# Substitutions in a minibinder against a bacteriophage protein

The surface that the binder covered was built from helix, strand and loop residues of the target, a bacteriophage protein from Pseudomonadota. It combined a patch of nonpolar side chains with a stretch of accessible backbone and a loop bearing charges of both signs.

Target sequence: MTTATPTGTTAADLFGEPIHIYTRAQAIEDGMLIDVSGTAREAGIVWPVAITSAVWSDACAWTDADDKRKGGGACWQSESGRLWDAVWMASRAIRAGLRRGHDGRDPILFQVLRIPREGRGVRPRLATLKLQVGPGDAGEPVITIMLPGED

Starting binder, a helical design of 65 residues: MISEKELRELIKKYLDKETKEKFIKKLDKAKNGEGIENIYYMIKLASIFNEEIEEELKRLEEEKQ

A model of the two together, with the target as the first chain:
């Protein structure tokens, strides 16, 4: 099933009422994006950074259940360490793009090593992520980290 | 519109050595406004790591209004 409606577009929206725009701020409030700007600043990124809930779930989240499934803490995973690795690799990808003359108008793909949450395996595997530079709610530059198939 | 001269000064002042050399080389090859616009966006991307670059871009853009 599709969401069916073009976001925020109704006849009332078209004829003079303010359009109800689903903002980046609302997406963060709803948990669809997670603001990681603090960690990003530690990696040298001075623009606001958020990651999608899908990326968080795959590459960042790490619970007691995950530890138990992996043999009770033997793999030394943490949410903060996983988040750092993703943000650090994003920073490296942007720097590499700059050296190649990338202008940031197209998404940048990058990879991070993390232990997949599923299953009992403890071997790190590559995950491919995508970052997109774009305007925030006030037109300011922001970065969104997402899965390659996300928009 | 930010001029080629202004972009060149910004690159020289704020970018690190490796990035500066590449941006200047690309700017020297730019033959038209589209090439200049491309350099502008590359500098804007570089500002991800340097607030001074973003602040200077804003200042220059405001001067053109």
């Amino acid at each position: 099933m599709t969401t069916a409606t073009p976001t925020g577009t109704t006849a009332a929206d078209l004829f003079g009422e303010p359009i109800h725009i689903y903002t980046r701020a609302q997406a963060i409030e709803d948990g669809m994006l997670i603001d990681v700007s603090g960690t990003a600043r530690e990696a040298g990124i001075v623009w606001p950074v958020a990651i999608t809930s899908a990326v968080w779930s795959d590459a960042c989240a790490w619970t007691d259940a995950d530890d138990k499934r992996k043999g009770g803490g033997a793999c030394w995973q943490s949410e903060s360490g996983r988040l750092w690795d993703a943000v650090w690799m994003a920073s490296r990808a942007i720097r590499a793009g700059l050296r190649r003359g990338h202008d940031g108008r197209d998404p940048i793909l990058f990879q991070v090593l993390r232990i997949p949450r599923e299953g009992r395996g403890v071997r790190p595997r590559l995950a491919t992520l995508k970052l997109q530079v774009g305007p925030g709610d006030a037109g300011e530059p922001v970065i969104t980290i997402m899965l390659p198939g996300e928009d | 519109m930010i001029s080629e001269k202004e972009l060149r000064e910004l690159i020289k002042k704020y970018l690190d050595k490796e990035t500066k050399e590449k941006f200047i080389k690309k700017l020297d090859k730019a033959k038209n406004g589209e090439g200049i616009e491309n350099i502008y966006y590359m500098i804007k991307l570089a500002s991800i790591f340097n607030e001074e670059i973003e602040e200077e871009l804003k200042r220059l853009e405001e001067e053109k209004q």

Every structure and binding effect described here was predicted by computation rather than measured.

The starting binder made most of its contacts through helix 3. Its L45, I48 and F49 lay on the nonpolar patch, which included target I45, W47, I94 and L98, while its N38, Y41 and M42 faced the loop around target D103.

## Design 1: S to W at position 47 and I to L at position 48

Under these substitutions, predicted affinity for the target dropped sharply. Binder S47 had hydrogen-bonded to target W47, and binder I48 had nestled among target I45, W47, I94 and I143. Afterwards the binder could not be placed reliably. A bulky indole or a differently branched side chain may have spoiled the fit, but their effects could not be separated.

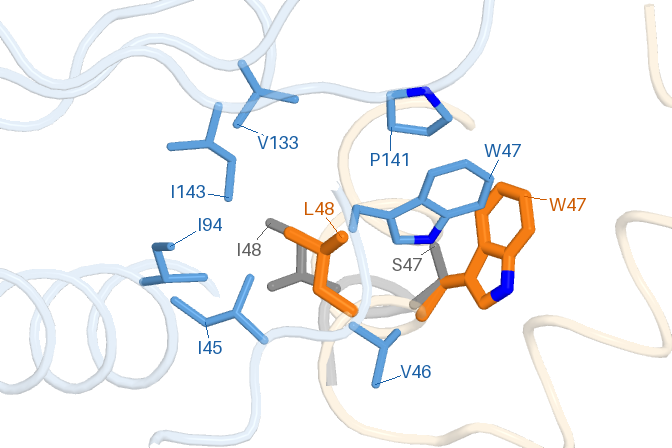
S to W at position 47 and I to L at position 48 near target I45, W47 and I94, with old side chains gray, new ones orange and target residues blue. The close-ups each come from a single predicted structure, whose polar contacts are dashed; a bond that most other predictions lack is treated as absent in the text.

## Design 2: F to S at position 49 and E to Y at position 54

Next to the starting design, this variant was predicted to bind far worse. Binder F49 had touched target G44, I45, S91, I94, R95 and L98, whereas serine hydrogen-bonded to target R95 and the G44 backbone. Binder Y54, in helix 4, gained packing against target W47, P48 and P141. These gains probably could not make up for the loss of a well-buried ring.

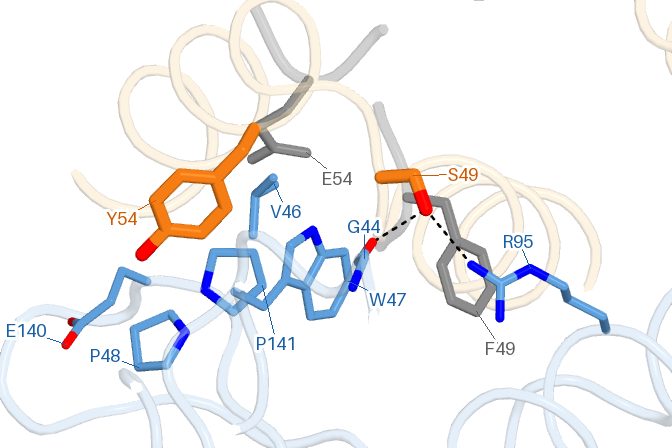
F to S at position 49 and E to Y at position 54, with target G44, W47, R95 and P141.

## Design 3: M to L at position 42

Leucine rendered the modelled binder less sticky toward the target. Methionine had rested on target G101 and D103; leucine touched G101 and H102 instead, and binder Y41 and L45 also lost contact with target D103. The flexible, unbranched methionine may have followed this loop more closely.

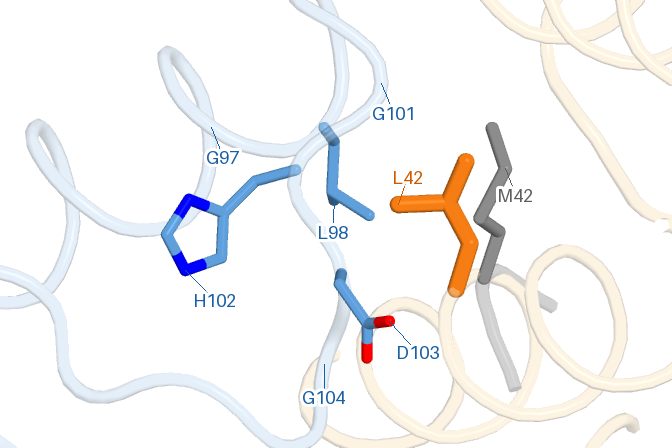
M to L at position 42, with target G101, H102 and D103.

## Design 4: Y to E at position 41

With glutamate in place, predicted binding was far weaker than for the starting design. The tyrosine had lain against target D103 and R105, and without it no dependable binding arrangement emerged. Likely causes were the loss of the ring's broad surface and a new negative charge near target D103.

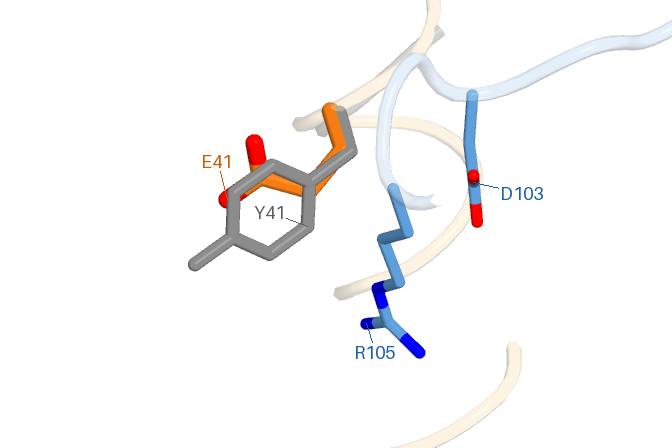
Y to E at position 41, with target D103 and R105.

## Design 5: F to D at position 49

For this substitution, binding was expected to fall steeply. Phenylalanine had fitted among target I45, I94 and L98, whereas the variant's position on the target was uncertain. Burying a carboxylate among nonpolar groups is costly, and together with design 2, this suggested a site that needed a large hydrophobic side chain.

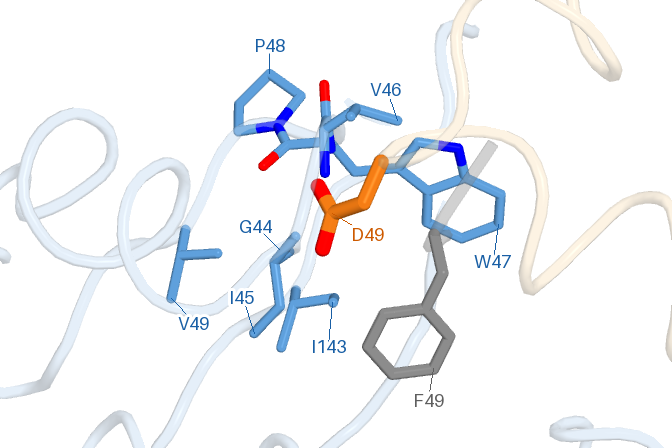
F to D at position 49, with the variant overlaid on the earlier design's pose near target G44, I45 and V46.

## Design 6: T to L at position 19

This variant outperformed the starting design in predicted binding. The threonine, in helix 2, had made no lasting contact, but leucine reached target L98 and R99. It probably extended the hydrophobic interface, since even arginine offers a nonpolar stalk to lean on. This became the best design so far, and L19 was carried forward.

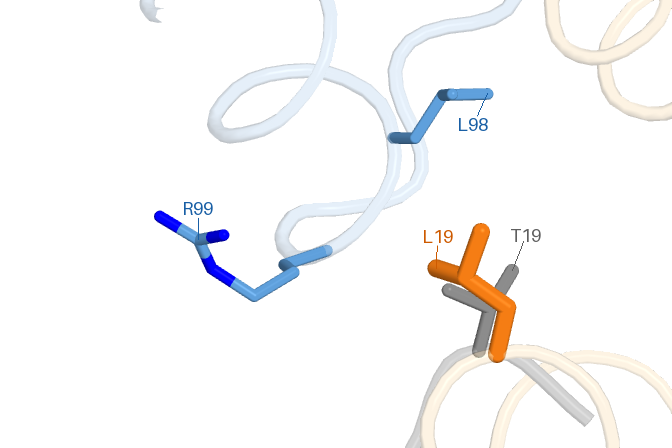
T to L at position 19, with target L98 and R99.

## Design 7: Y to Q at position 41 and E to M at position 51

Under this pair, computed affinity went down from that of design 6. Binder Q41 still touched target D103 and R105. Binder M51, in helix 4, kept the contact with target V46 but lacked glutamate's salt bridge to target R41. The missing ring, the missing charge or both could have been responsible.

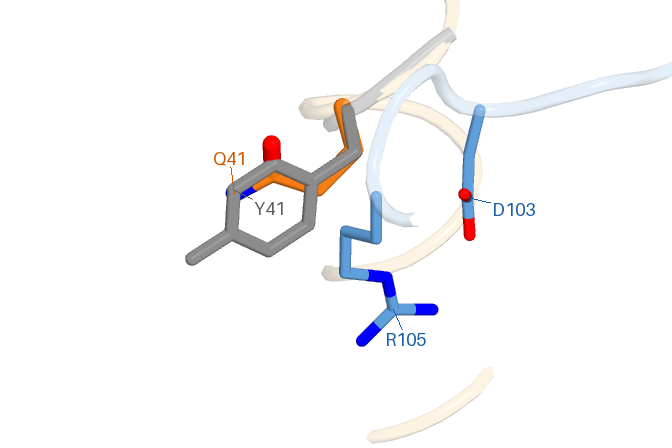
Y to Q at position 41, with target D103 and R105.

## Design 8: N to K at position 38 and I to V at position 48

Compared with design 6, this variant was predicted to bind better. Binder N38 had hydrogen-bonded to target D103; the longer, positive lysine formed a salt bridge with it and a hydrogen bond to the backbone of target G101. Binder V48 no longer reached target I94 but kept the other nonpolar contacts and the backbone hydrogen bond to target V46. Lysine seemed the likelier source of the gain, though it was not tested alone. Both substitutions were carried forward in the new best design so far.

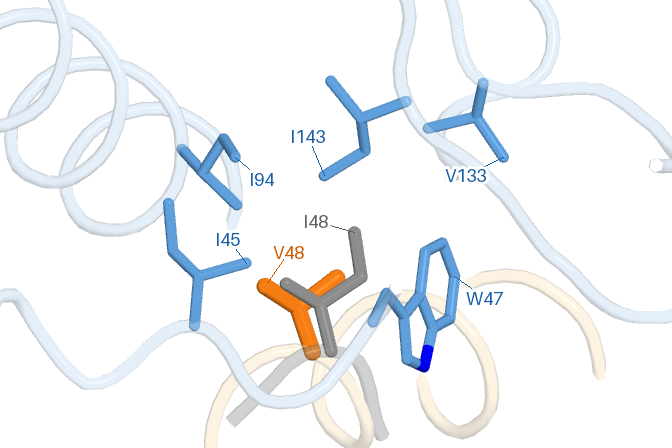
I to V at position 48, with target I45, W47, I94 and I143.

## Design 9: K to N at position 38 and E to F at position 54

These substitutions left the modelled binder less sticky than design 8. Binder N38 hydrogen-bonded to target R105, giving up lysine's links to target G101 and D103. Binder F54 touched target P141, just as glutamate had. The lost salt bridge was a plausible cause, although a cost from phenylalanine could not be excluded.

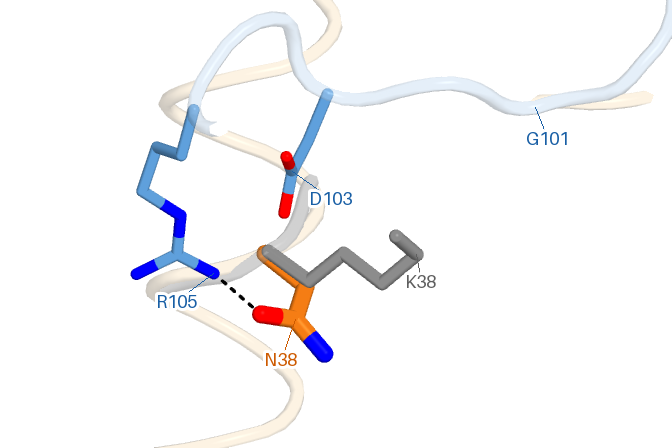
K to N at position 38, with target G101, D103 and R105.

## Design 10: Y to E at position 41 and A to W at position 46

With both in place, predicted binding was much weaker than for the best design so far. Binder E41 lost tyrosine's hold on target D103 and R105. Binder W46 spread over target R95, L98 and R99, where alanine had touched only L98, but binder L19 lost its own contact with that leucine. Glutamate alone had been damaging in design 4, and crowding by tryptophan may have added to the harm.

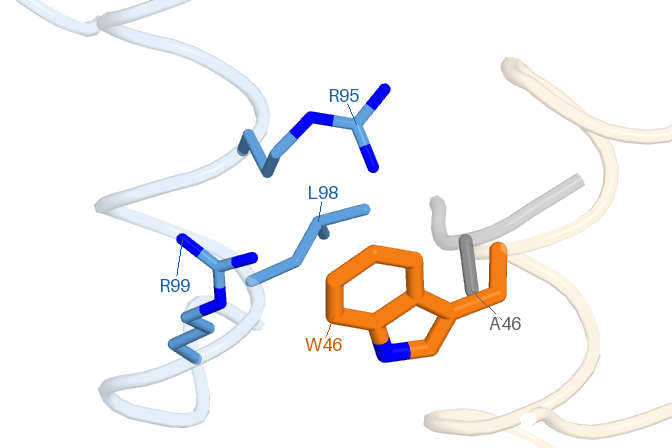
A to W at position 46, with target R95, L98 and R99.

## Design 11: S to D at position 47

For aspartate here, the prediction was a large fall in binding. The backbone hydrogen bond to target W47 survived, but serine's additional hydrogen bond gave way to simple packing. Farther off, binder K38 lost its bonds to target G101 and D103, suggesting that accommodating the charge had shifted the binder.

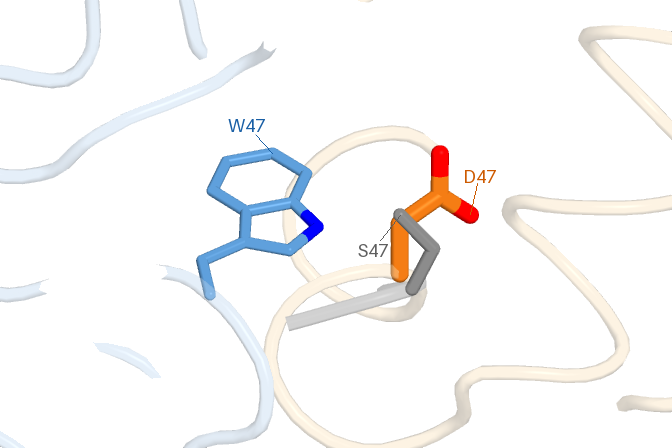
S to D at position 47, with target W47.

## Design 12: E to Y at position 51

This variant roughly matched the best design so far in predicted binding. Tyrosine stayed against target V46 but gave up the salt bridge to target R41. That bridge apparently contributed little, as is common for charge pairs exposed to water. Design 8 was retained.

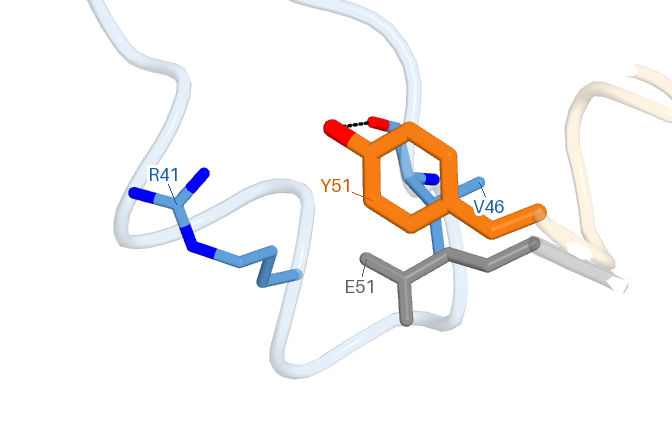
E to Y at position 51, with target R41 and V46.

## Design 13: Y to F at position 41 and K to R at position 44

Under these substitutions, computed affinity held steady. Binder F41 preserved the contacts with target D103 and R105, suggesting that tyrosine's ring mattered more than its hydroxyl. Binder R44, like lysine, only grazed the target near W47 and P141. Neither substitution was kept.

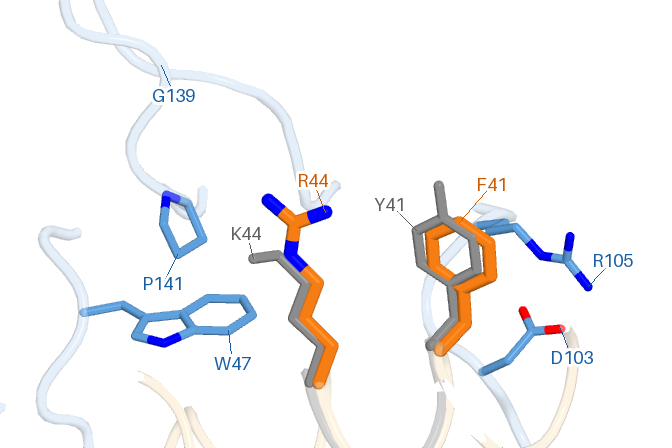
Y to F at position 41 and K to R at position 44, with target W47, D103, R105 and P141.

## Design 14: K to V at position 22 and Y to F at position 41

Next to the best design so far, this variant was predicted to bind about equally well. In helix 2, binder V22 leaned on target R99, whose backbone the lysine had hydrogen-bonded, and binder F41 again stood in for tyrosine. New contacts with target R95 may have offset losses at binder S47 and F49. The pair was not carried forward.

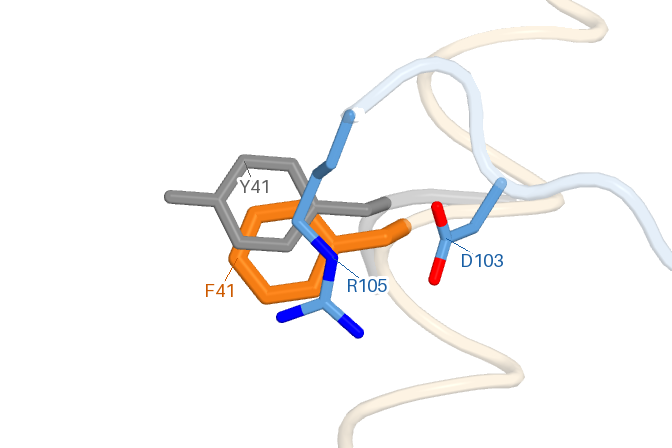
Y to F at position 41, with target D103 and R105.

## Design 15: K to Y at position 44

Tyrosine made the modelled binder neither more nor less sticky. Its ring settled against target W47 and P141, which lysine had only brushed, but binder S47 lost a hydrogen bond and binder E51 its salt bridge. The changes may have cancelled out, and design 8 stayed in place.

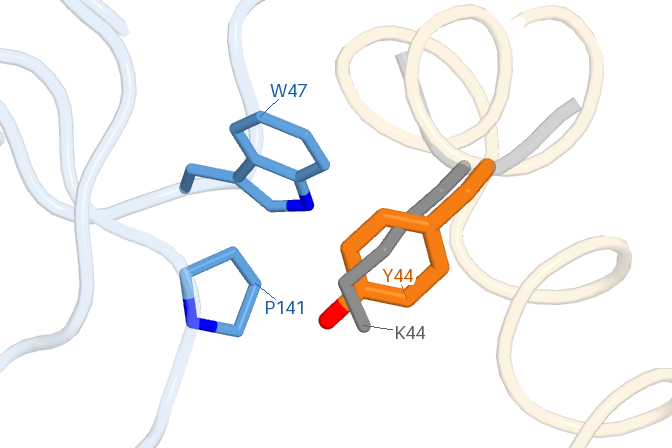
K to Y at position 44, with target W47 and P141.

## Design 16: K to L at position 44

With leucine in place, predicted binding was about the same as for the best design so far. It met target W47 more fully than lysine had, to no evident benefit, and was not kept. This position seemed to accept positive, aromatic and aliphatic side chains alike.

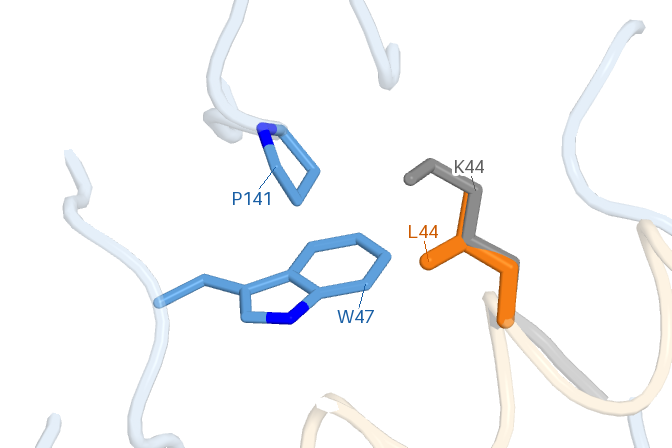
K to L at position 44, with target W47 and P141.

## Design 17: L to Y at position 19 and N to F at position 50

For this pair, binding was expected to fall greatly. Binder Y19 kept leucine's contact with target L98 but not with R99. Binder position 50, in a loop, only skimmed target V46 before and after. These small contact changes did not explain so large a loss.

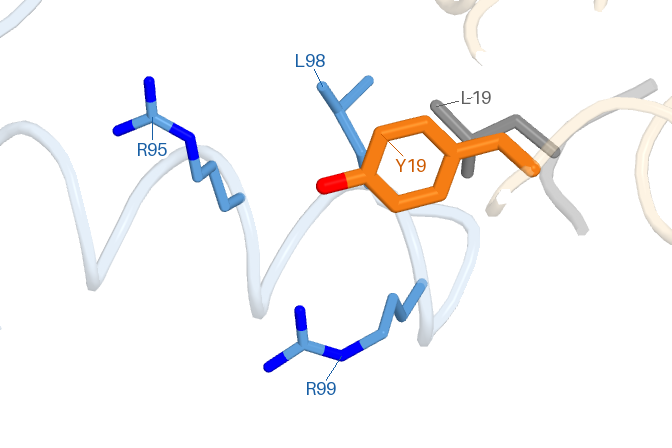
L to Y at position 19, with target R95, L98 and R99.

## Design 18: E to A at position 18

The alanine variant stood level with the best design so far in computed binding. Binder E18, in helix 2, had rested against target R99, whereas alanine made no persistent contact. That interaction appeared dispensable, but removing it brought no gain, so glutamate stayed.

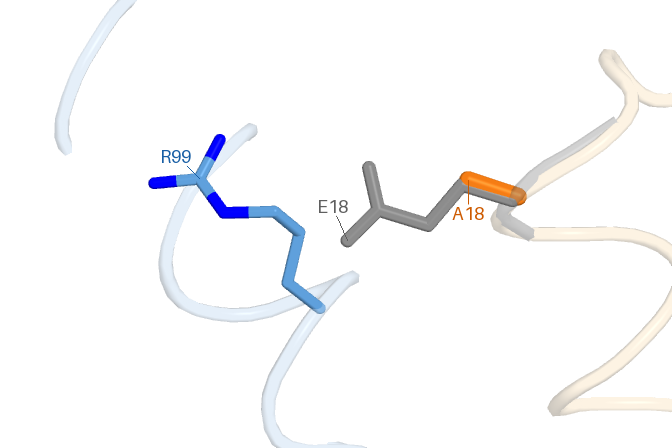
E to A at position 18, with target R99.

## Design 19: K to N at position 38 and E to K at position 51

Under these substitutions, predicted affinity went down. Binder N38 replaced lysine's salt bridge and backbone contact with a hydrogen bond to target D103. Binder K51 lost the bridge to target R41 and scarcely reached target V46. The resemblance to design 9 pointed to the loss of K38, though the charge reversal may also have contributed.

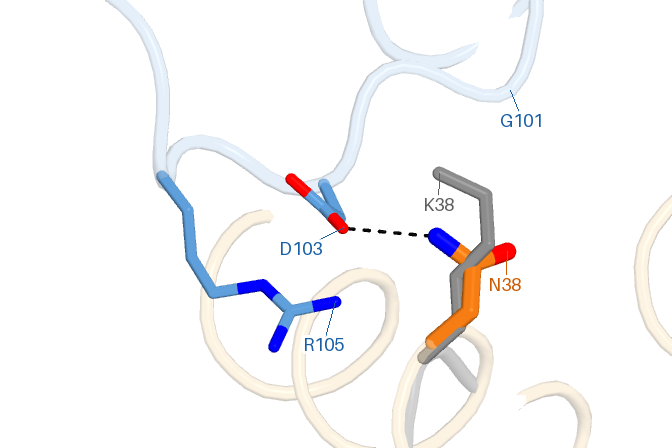
K to N at position 38, with target G101, D103 and R105.

## The final design

Design 8 was the best overall, with predicted binding far better than at the start. It carried T to L at position 19, N to K at position 38 and I to V at position 48.

Final sequence: MISEKELRELIKKYLDKELKEKFIKKLDKAKNGEGIEKIYYMIKLASVFNEEIEEELKRLEEEKQ

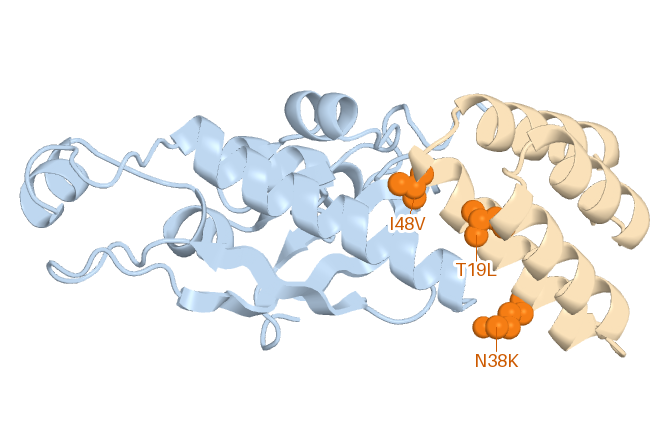
The whole final complex, with the target pale blue, the binder pale orange and the side chains that differ from the start as orange spheres.

## What this target wanted from a binder

The predictions favored a hydrophobic center on binder helix 3, with L45 and F49 against target I94 and L98. Beside them, valine or isoleucine at binder position 48 packed against target I45, W47 and I143 while its backbone paired with target V46. Leucine at binder position 19 widened this center onto target L98 and R99, and was the only improvement traced to a single substitution.

Along the target loop from G101 to R105, the predictions favored an aromatic ring at binder position 41, methionine over leucine at 42 and, probably, lysine at 38 to pair with target D103. Small, neutral serine suited binder position 47. Binder positions 18, 44 and 51 each tolerated single substitutions without predicted gain.

The clearest things to avoid were acidic side chains at binder positions 41, 47 and 49. Serine at 49, tryptophan at 46 or 47 and tyrosine at 19 also accompanied large predicted losses, but each came with a second substitution, so their individual costs remained uncertain.